Designing a nanobody against a molybdopterin synthase sulfur carrier subunit

The starting design is a nanobody with no reliably predicted position on its target, the molybdopterin synthase sulfur carrier subunit from Reichenbachiella. All structures and outcomes here are computed, and none has been confirmed by experiment.

Target sequence: MSDFQIKVVAFGIARDIMGGKQLELVVQEGATVSIAMSLLKEKFPAFEQLTSLNLAINEEYVNGDYQIKSGDELVLIPPVSGG

Starting design: QGQLVESGGGLVQPGGSLRLSCADAGSGDIILGMGWYRQAPGKERELVARIRASGVTSYADFVKGRFTISRDNAKSTLYLQMNSLKPEDTAMYYCAKGVVTQSGPIPEYWGQGTRVTVSA

Here is the predicted structure of the unmutated complex.
Amino acid sequence: MSDFQIKVVAFGIARDIMGGKQLELVVQEGATVSIAMSLLKEKFPAFEQLTSLNLAINEEYVNGDYQIKSGDELVLIPPVSGG
Amino acid sequence: QGQLVESGGGLVQPGGSLRLSCADAGSGDIILGMGWYRQAPGKERELVARIRASGVTSYADFVKGRFTISRDNAKSTLYLQMNSLKPEDTAMYYCAKGVVTQSGPIPEYWGQGTRVTVSA
Repeated sequence: MSDFQIKVVAFGIARDIMGGKQLELVVQEGATVSIAMSLLKEKFPAFEQLTSLNLAINEEYVNGDYQIKSGDELVLIPPVSGG
Repeated sequence: QGQLVESGGGLVQPGGSLRLSCADAGSGDIILGMGWYRQAPGKERELVARIRASGVTSYADFVKGRFTISRDNAKSTLYLQMNSLKPEDTAMYYCAKGVVTQSGPIPEYWGQGTRVTVSA
């Protein structure tokens, strides 16, 4: 029926790719984390270059199957290994 | 260790105010959220307030409207402004943070606590 907004919070290189610390992403009711990531890759193609990216919803790690809810906060956590 | 240090507790009369501070001397960890918890004698530790990475805040039902959580990222300090204090607020108050560690689960790091006593 309706779209809703979620906050996307980025760290490390994900912040560079998004051009900021966070943004609002509009998703459709029933959208999964995989769908949200697909939308982000359309907006910011550089995300395709990341070999791994950990994802959290509301301070808990999730996988692509997680079904997003209104008010959720999606956190993009790149690999922690340094140079 | 590269941890949280609470301060600002003390003895206060009912209706009074206190501002708790939590200095995060930690590294450049990715912080998913921070919060204040409290533990009264003989009771389990309970959540008071939490602030997410985005800045979104939440409060336990018993403190909503009286307390305000905030974070100053420049100073790496978490605050809890406590107004209209009641004797029931007497407890040890703890700061906690949830961080991302190398490949591991998200642990919570705790400070040593600061005591708040509300009594005439």

Residues are numbered sequentially along each chain, not by an antibody scheme. Each trial makes substitutions in the parent, the best binder so far.

Trial 1 makes R50S and R52N in CDR2, exchanging two arginines for short, neutral polar residues. While the parent's placement is uncertain, its residues have no assignable contacts. The variant scores below the parent and is no easier to place.

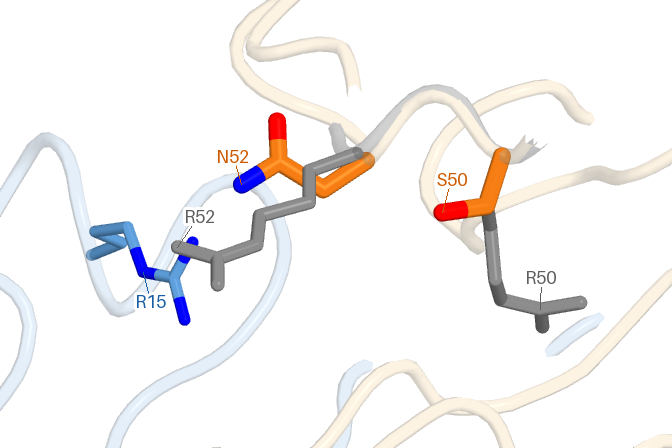
R50S and R52N are shown near target R15, with the old binder laid onto the new pose, old side chains in gray, new ones in orange and target residues in blue. Dashes in these pictures mark polar contacts in a single prediction; the text goes by what most predictions agree on, which may be fewer bonds.

Trial 2 adds an amide to CDR1 with G33N and a methyl group to CDR2 with S54T. The pair is predicted to weaken binding, and the pose stays uncertain.

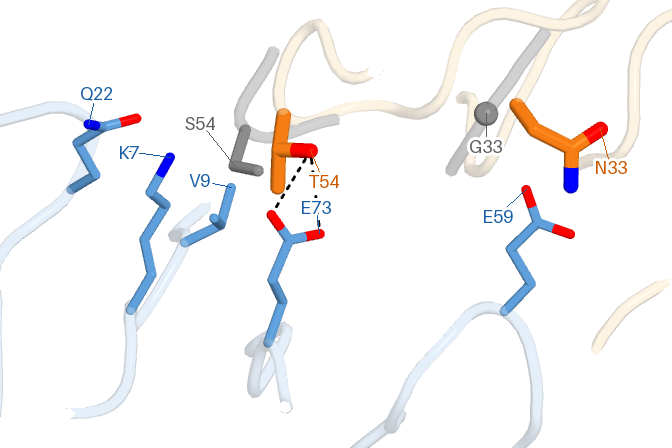
G33N and S54T are shown with target K7, V9, Q22, E59 and E73.

Trial 3 combines G33Y with R50S, adding an aromatic ring and removing a positive charge. It scores below the parent, with no dependable contacts to explain why.

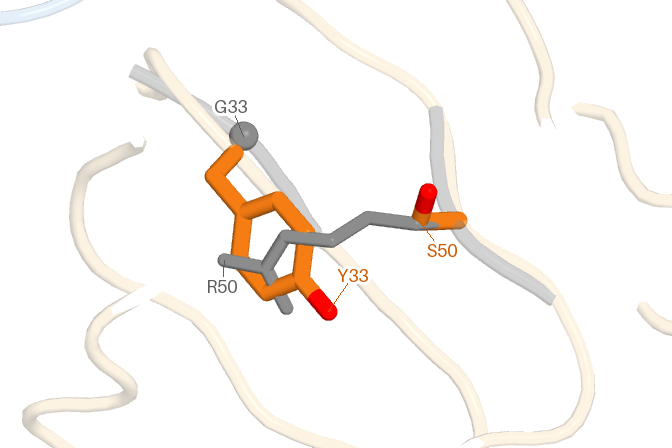
G33Y and R50S are shown with the old binder laid onto the new pose and no target residue near enough to draw.

Trial 4 puts a flexible methionine in CDR1, I30M, and replaces a CDR3 hydroxyl with a methyl, T101V. Predicted binding diminishes, and no clear interface emerges.

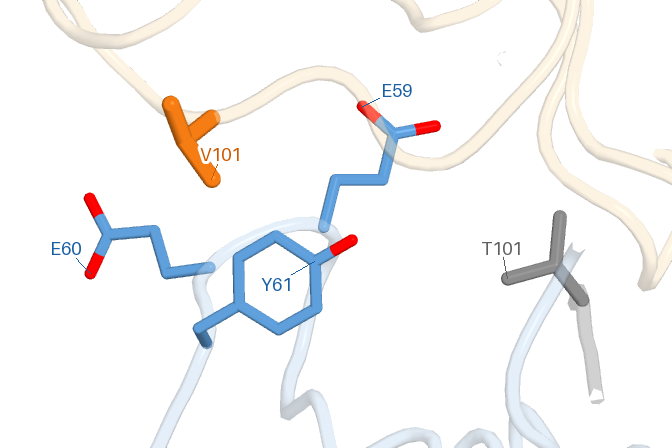
T101V is shown with target E59, E60 and Y61, the old binder overlaid on the new pose.

Trial 5 makes CDR2 bulkier and more hydrophobic through S54I and V56W. This variant scores below the parent and remains unplaced.

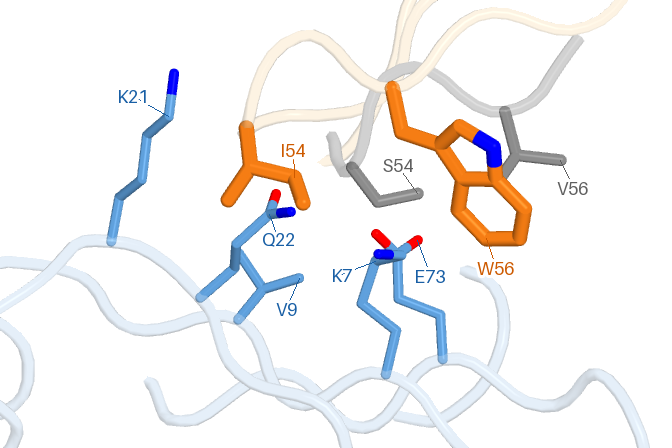
S54I and V56W are shown with target K7, V9, K21, Q22 and E73.

Trial 6 introduces opposite charges, A53K in CDR2 and I106E in CDR3. Binding is predicted to weaken, with the orientation still unresolved.

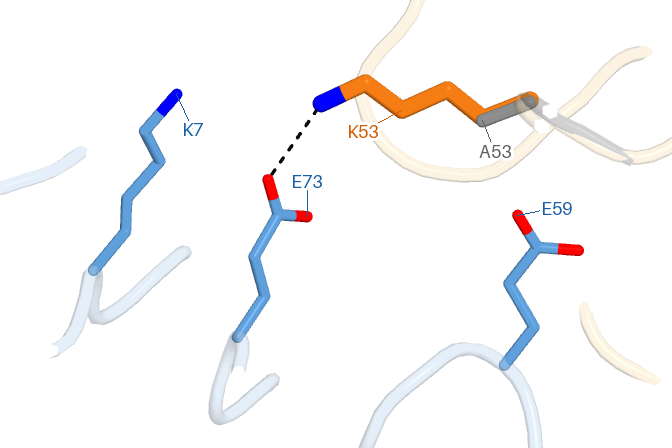
A53K is shown with target K7, E59 and E73, the old binder overlaid on the new pose.

Trial 7 pairs the charge-preserving R52K with V100R, which charges a hydrophobic CDR3 position. The result scores below the parent and has no trustworthy pose.

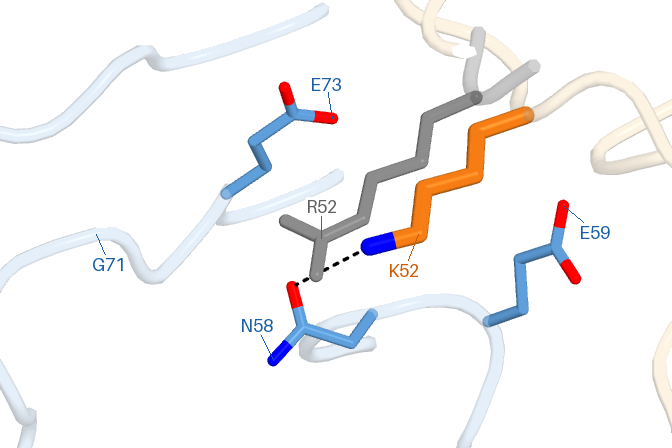
R52K is shown with target N58, E59, G71 and E73.

Trial 8 gives CDR2 a ring through S54F and a small polar residue through V56S. Together they are predicted to diminish binding, and placement remains doubtful.

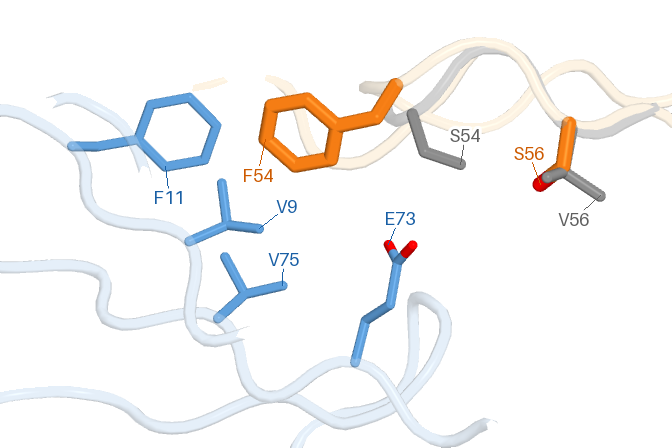
S54F and V56S are shown with target V9, F11, E73 and V75, the old binder overlaid on the new pose.

Trial 9 adds a positive charge with G33K and lengthens a hydrophobic side chain with V56L. It scores below the parent, again without a defined interface.

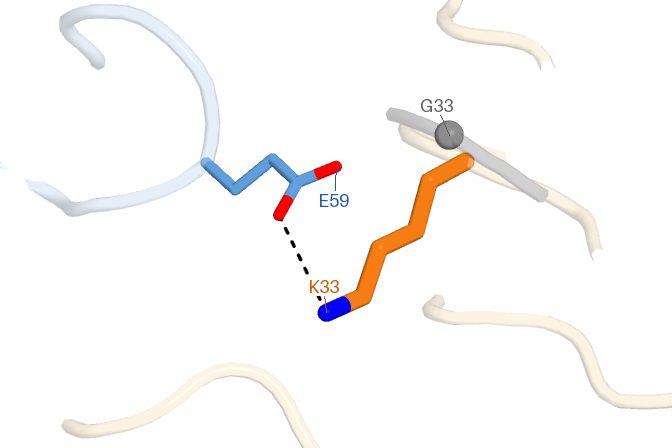
G33K is shown with target E59.

Trial 10 trades a charge for a ring, R50Y, and a branched side chain for an unbranched one, I106M. Predicted binding weakens, and the pose is too uncertain to suggest a cause. The starting design is still the parent.

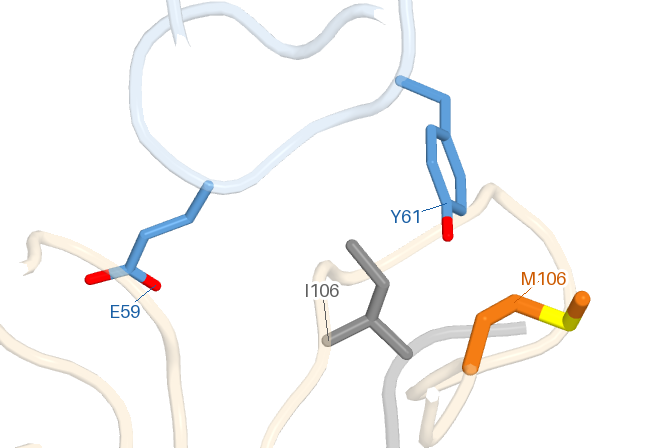
I106M is shown with target E59 and Y61.

Trial 11 removes a CDR1 acid with D29F and adds a long, basic side chain to CDR3 with G98R. The variant scores far above the parent and replaces it. There is now a defined pose, in which binder R98 lies against target E59, hydrogen bonds to its backbone and forms a salt bridge with target E60. Binder F29 makes no consistent contact. Arginine can donate several hydrogen bonds and suits this acidic loop, so it is the likelier cause, although this trial does not separate the substitutions.

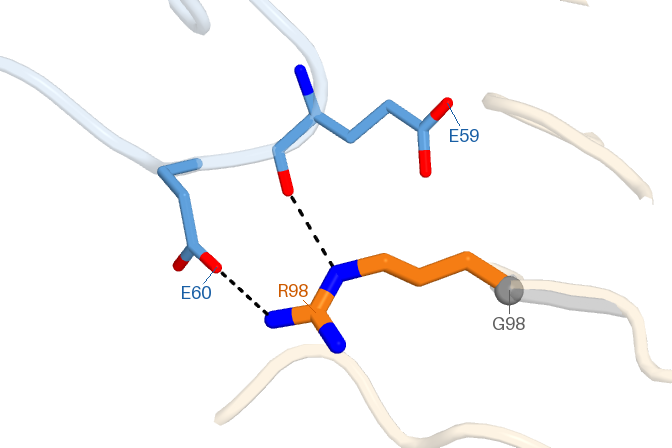
G98R is shown with target E59 and E60.

Trial 12 makes V56S and T101I. In the parent, binder V56 rests against target K7, and binder T101 grazes target V80. The pair is predicted to strengthen binding and is carried forward. Binder S56 hydrogen bonds to target K7 and E73, while binder I101 has no regular partner. Elsewhere, binder R52 gains a salt bridge with target E73, and binder I30 and A53 meet target V80 and F11, respectively. Binder A53 and S54 lose backbone hydrogen bonds to target E73, and S54 also loses its packing there. A hydroxyl plausibly suits these charged neighbours better than valine does. However, V56S is not isolated here and was part of a lower-scoring pair in trial 8, so any benefit may depend on context.

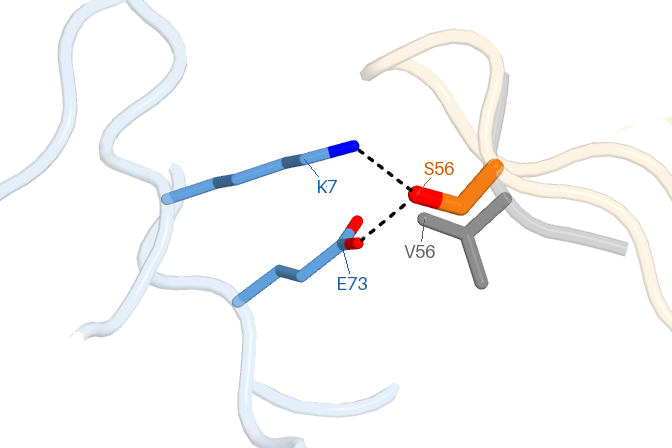
V56S is shown with target K7 and E73.

Trial 13 makes the reversions S56V and R98G, replacing the serine bonded to target K7 and E73 and the arginine engaging target E59 and E60. The variant scores far below the parent and can no longer be placed reliably. Since valine at binder position 56 allowed a defined pose in trial 11, losing the arginine is probably the main cause.

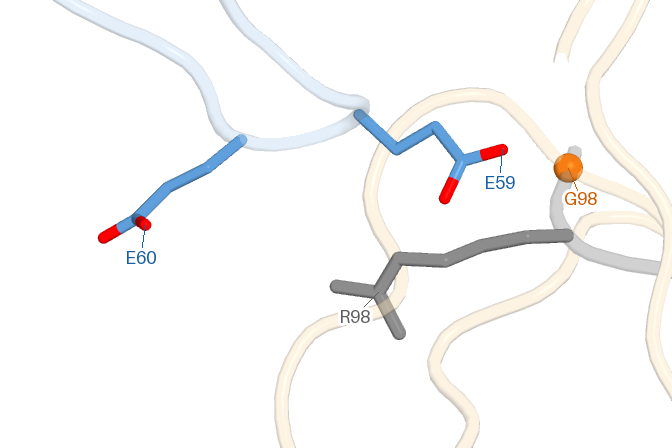
R98G is shown with target E59 and E60.

Trial 14 makes A53M and S103V. Binder A53 sits against target F11 and hydrogen bonds through its backbone to target K21, while binder S103 brushes target N54, Y61 and P79. Binding is predicted to diminish sharply. Binder M53 still meets F11 but lacks the K21 bond, and binder V103 has no consistent contact. Hydrogen bonds from binder R52 to the target G71 backbone and from the binder G104 backbone to target Y61 disappear, as does binder I30's contact with target V80. In return, binder R98 gains a salt bridge with target E59, and binder Q102 settles against target V80. The larger methionine may displace CDR2, but the valine could also be responsible.

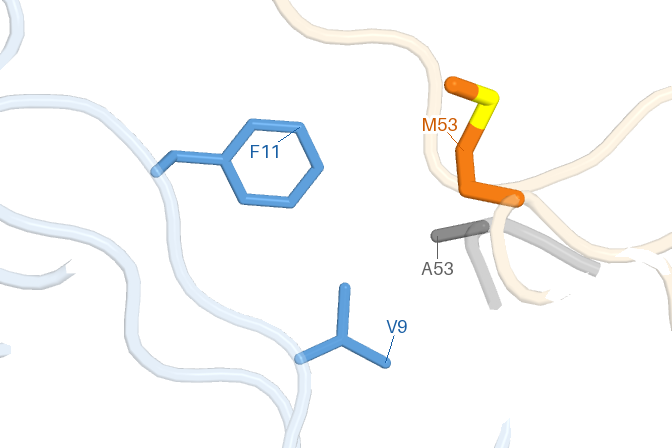
A53M is shown with target V9 and F11.

Trial 15 combines the reversion F29D with Q102R. Binder F29 has no regular partner, and binder Q102 only skims target V80. The pair is predicted to boost binding, and the variant becomes the parent. Binder D29 likewise lacks a partner, while binder R102 lightly touches the target's tail, V80 through G83. Binder R98 gains a salt bridge with target E59, and binder I30 and G104 lose their respective contacts with target V80 and Y61. Those three shifts also occurred in trial 14, so the contacts do not clearly explain the gain. The phenylalanine from trial 11 does appear dispensable.

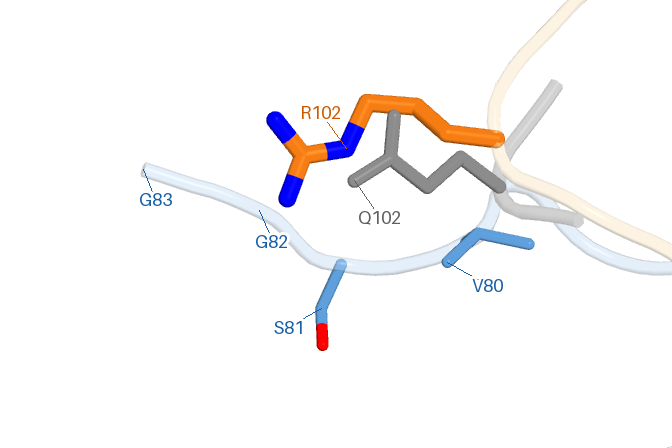
Q102R is shown with target V80, S81, G82 and G83.

Trial 16 makes L32Y and R102G. Binder L32, in CDR1, nestles against target E59 and I77, and binder R102 skims the target's tail. This variant scores far below the parent. Binder Y32 keeps both of leucine's partners, adds target A56 and V75, and hydrogen bonds to the target E59 backbone. Binder G102 grazes target N54, Y61 and V80. More contacts need not mean a better fit: the ring may crowd the site, or glycine may loosen CDR3.

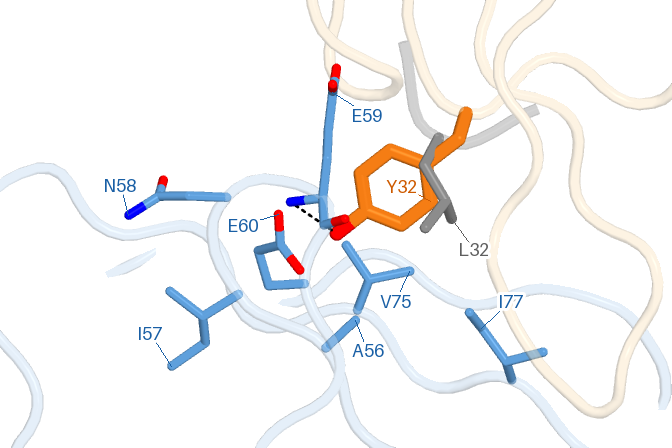
L32Y is shown with target A56, I57, N58, E59, E60, V75 and I77.

Trial 17 makes L32H and G33T, changing the leucine that lies against target E59 and I77 and a glycine that just reaches E59. Predicted binding weakens greatly, and the pose becomes uncertain. A polar ring may be a poor substitute for leucine, or threonine may not fit where glycine did.

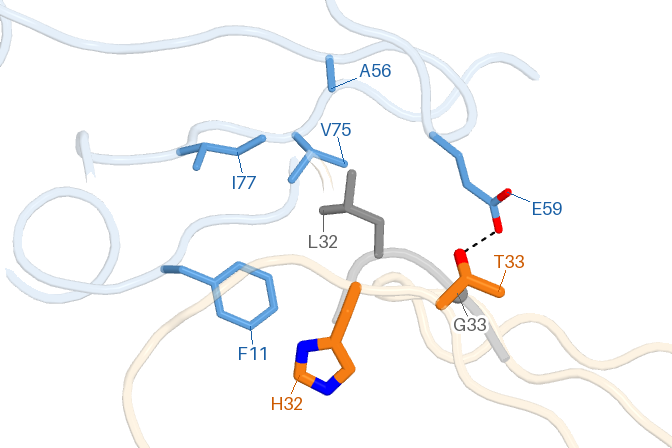
L32H and G33T are shown with target F11, A56, E59, V75 and I77.

The best design overall comes from trial 15 and carries V56S, G98R, T101I and Q102R. It scores far above the starting design and has a confidently predicted interface.

Final design: QGQLVESGGGLVQPGGSLRLSCADAGSGDIILGMGWYRQAPGKERELVARIRASGSTSYADFVKGRFTISRDNAKSTLYLQMNSLKPEDTAMYYCAKRVVIRSGPIPEYWGQGTRVTVSA

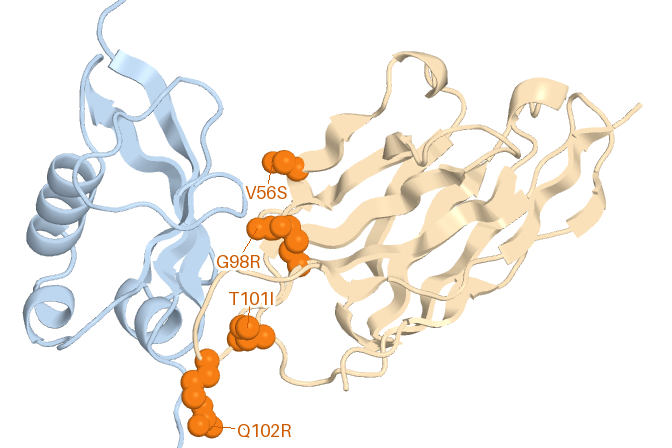
The final complex is shown with the target in pale blue, the binder in pale orange and side chains that differ from the start as orange spheres.

Against this target, the predictions favor positive charges and hydrogen bond donors facing the glutamates. The best supported is arginine at binder position 98, which forms salt bridges with target E59 and E60. Binder R50 also pairs with target E59, and binder R52 engages target E73 and the G71 backbone. Small hydroxyl side chains appear to suit binder positions 54 and 56, where both serines bond to target E73 and S56 also reaches target K7.

Around these polar contacts, the predictions favor aliphatic side chains of modest size: binder I30 and A53 against target F11, binder L32 against target E59 and I77, binder V100 against target I77 and V80, and binder I106 against target E60 and Y61. Binder I101 and R102 come from favorable pairs but make little contact, so their roles are uncertain. The changes to avoid in the binder are removing R98, enlarging A53 or G33, and putting a ring at position 32, bearing in mind that each was tested only alongside another substitution.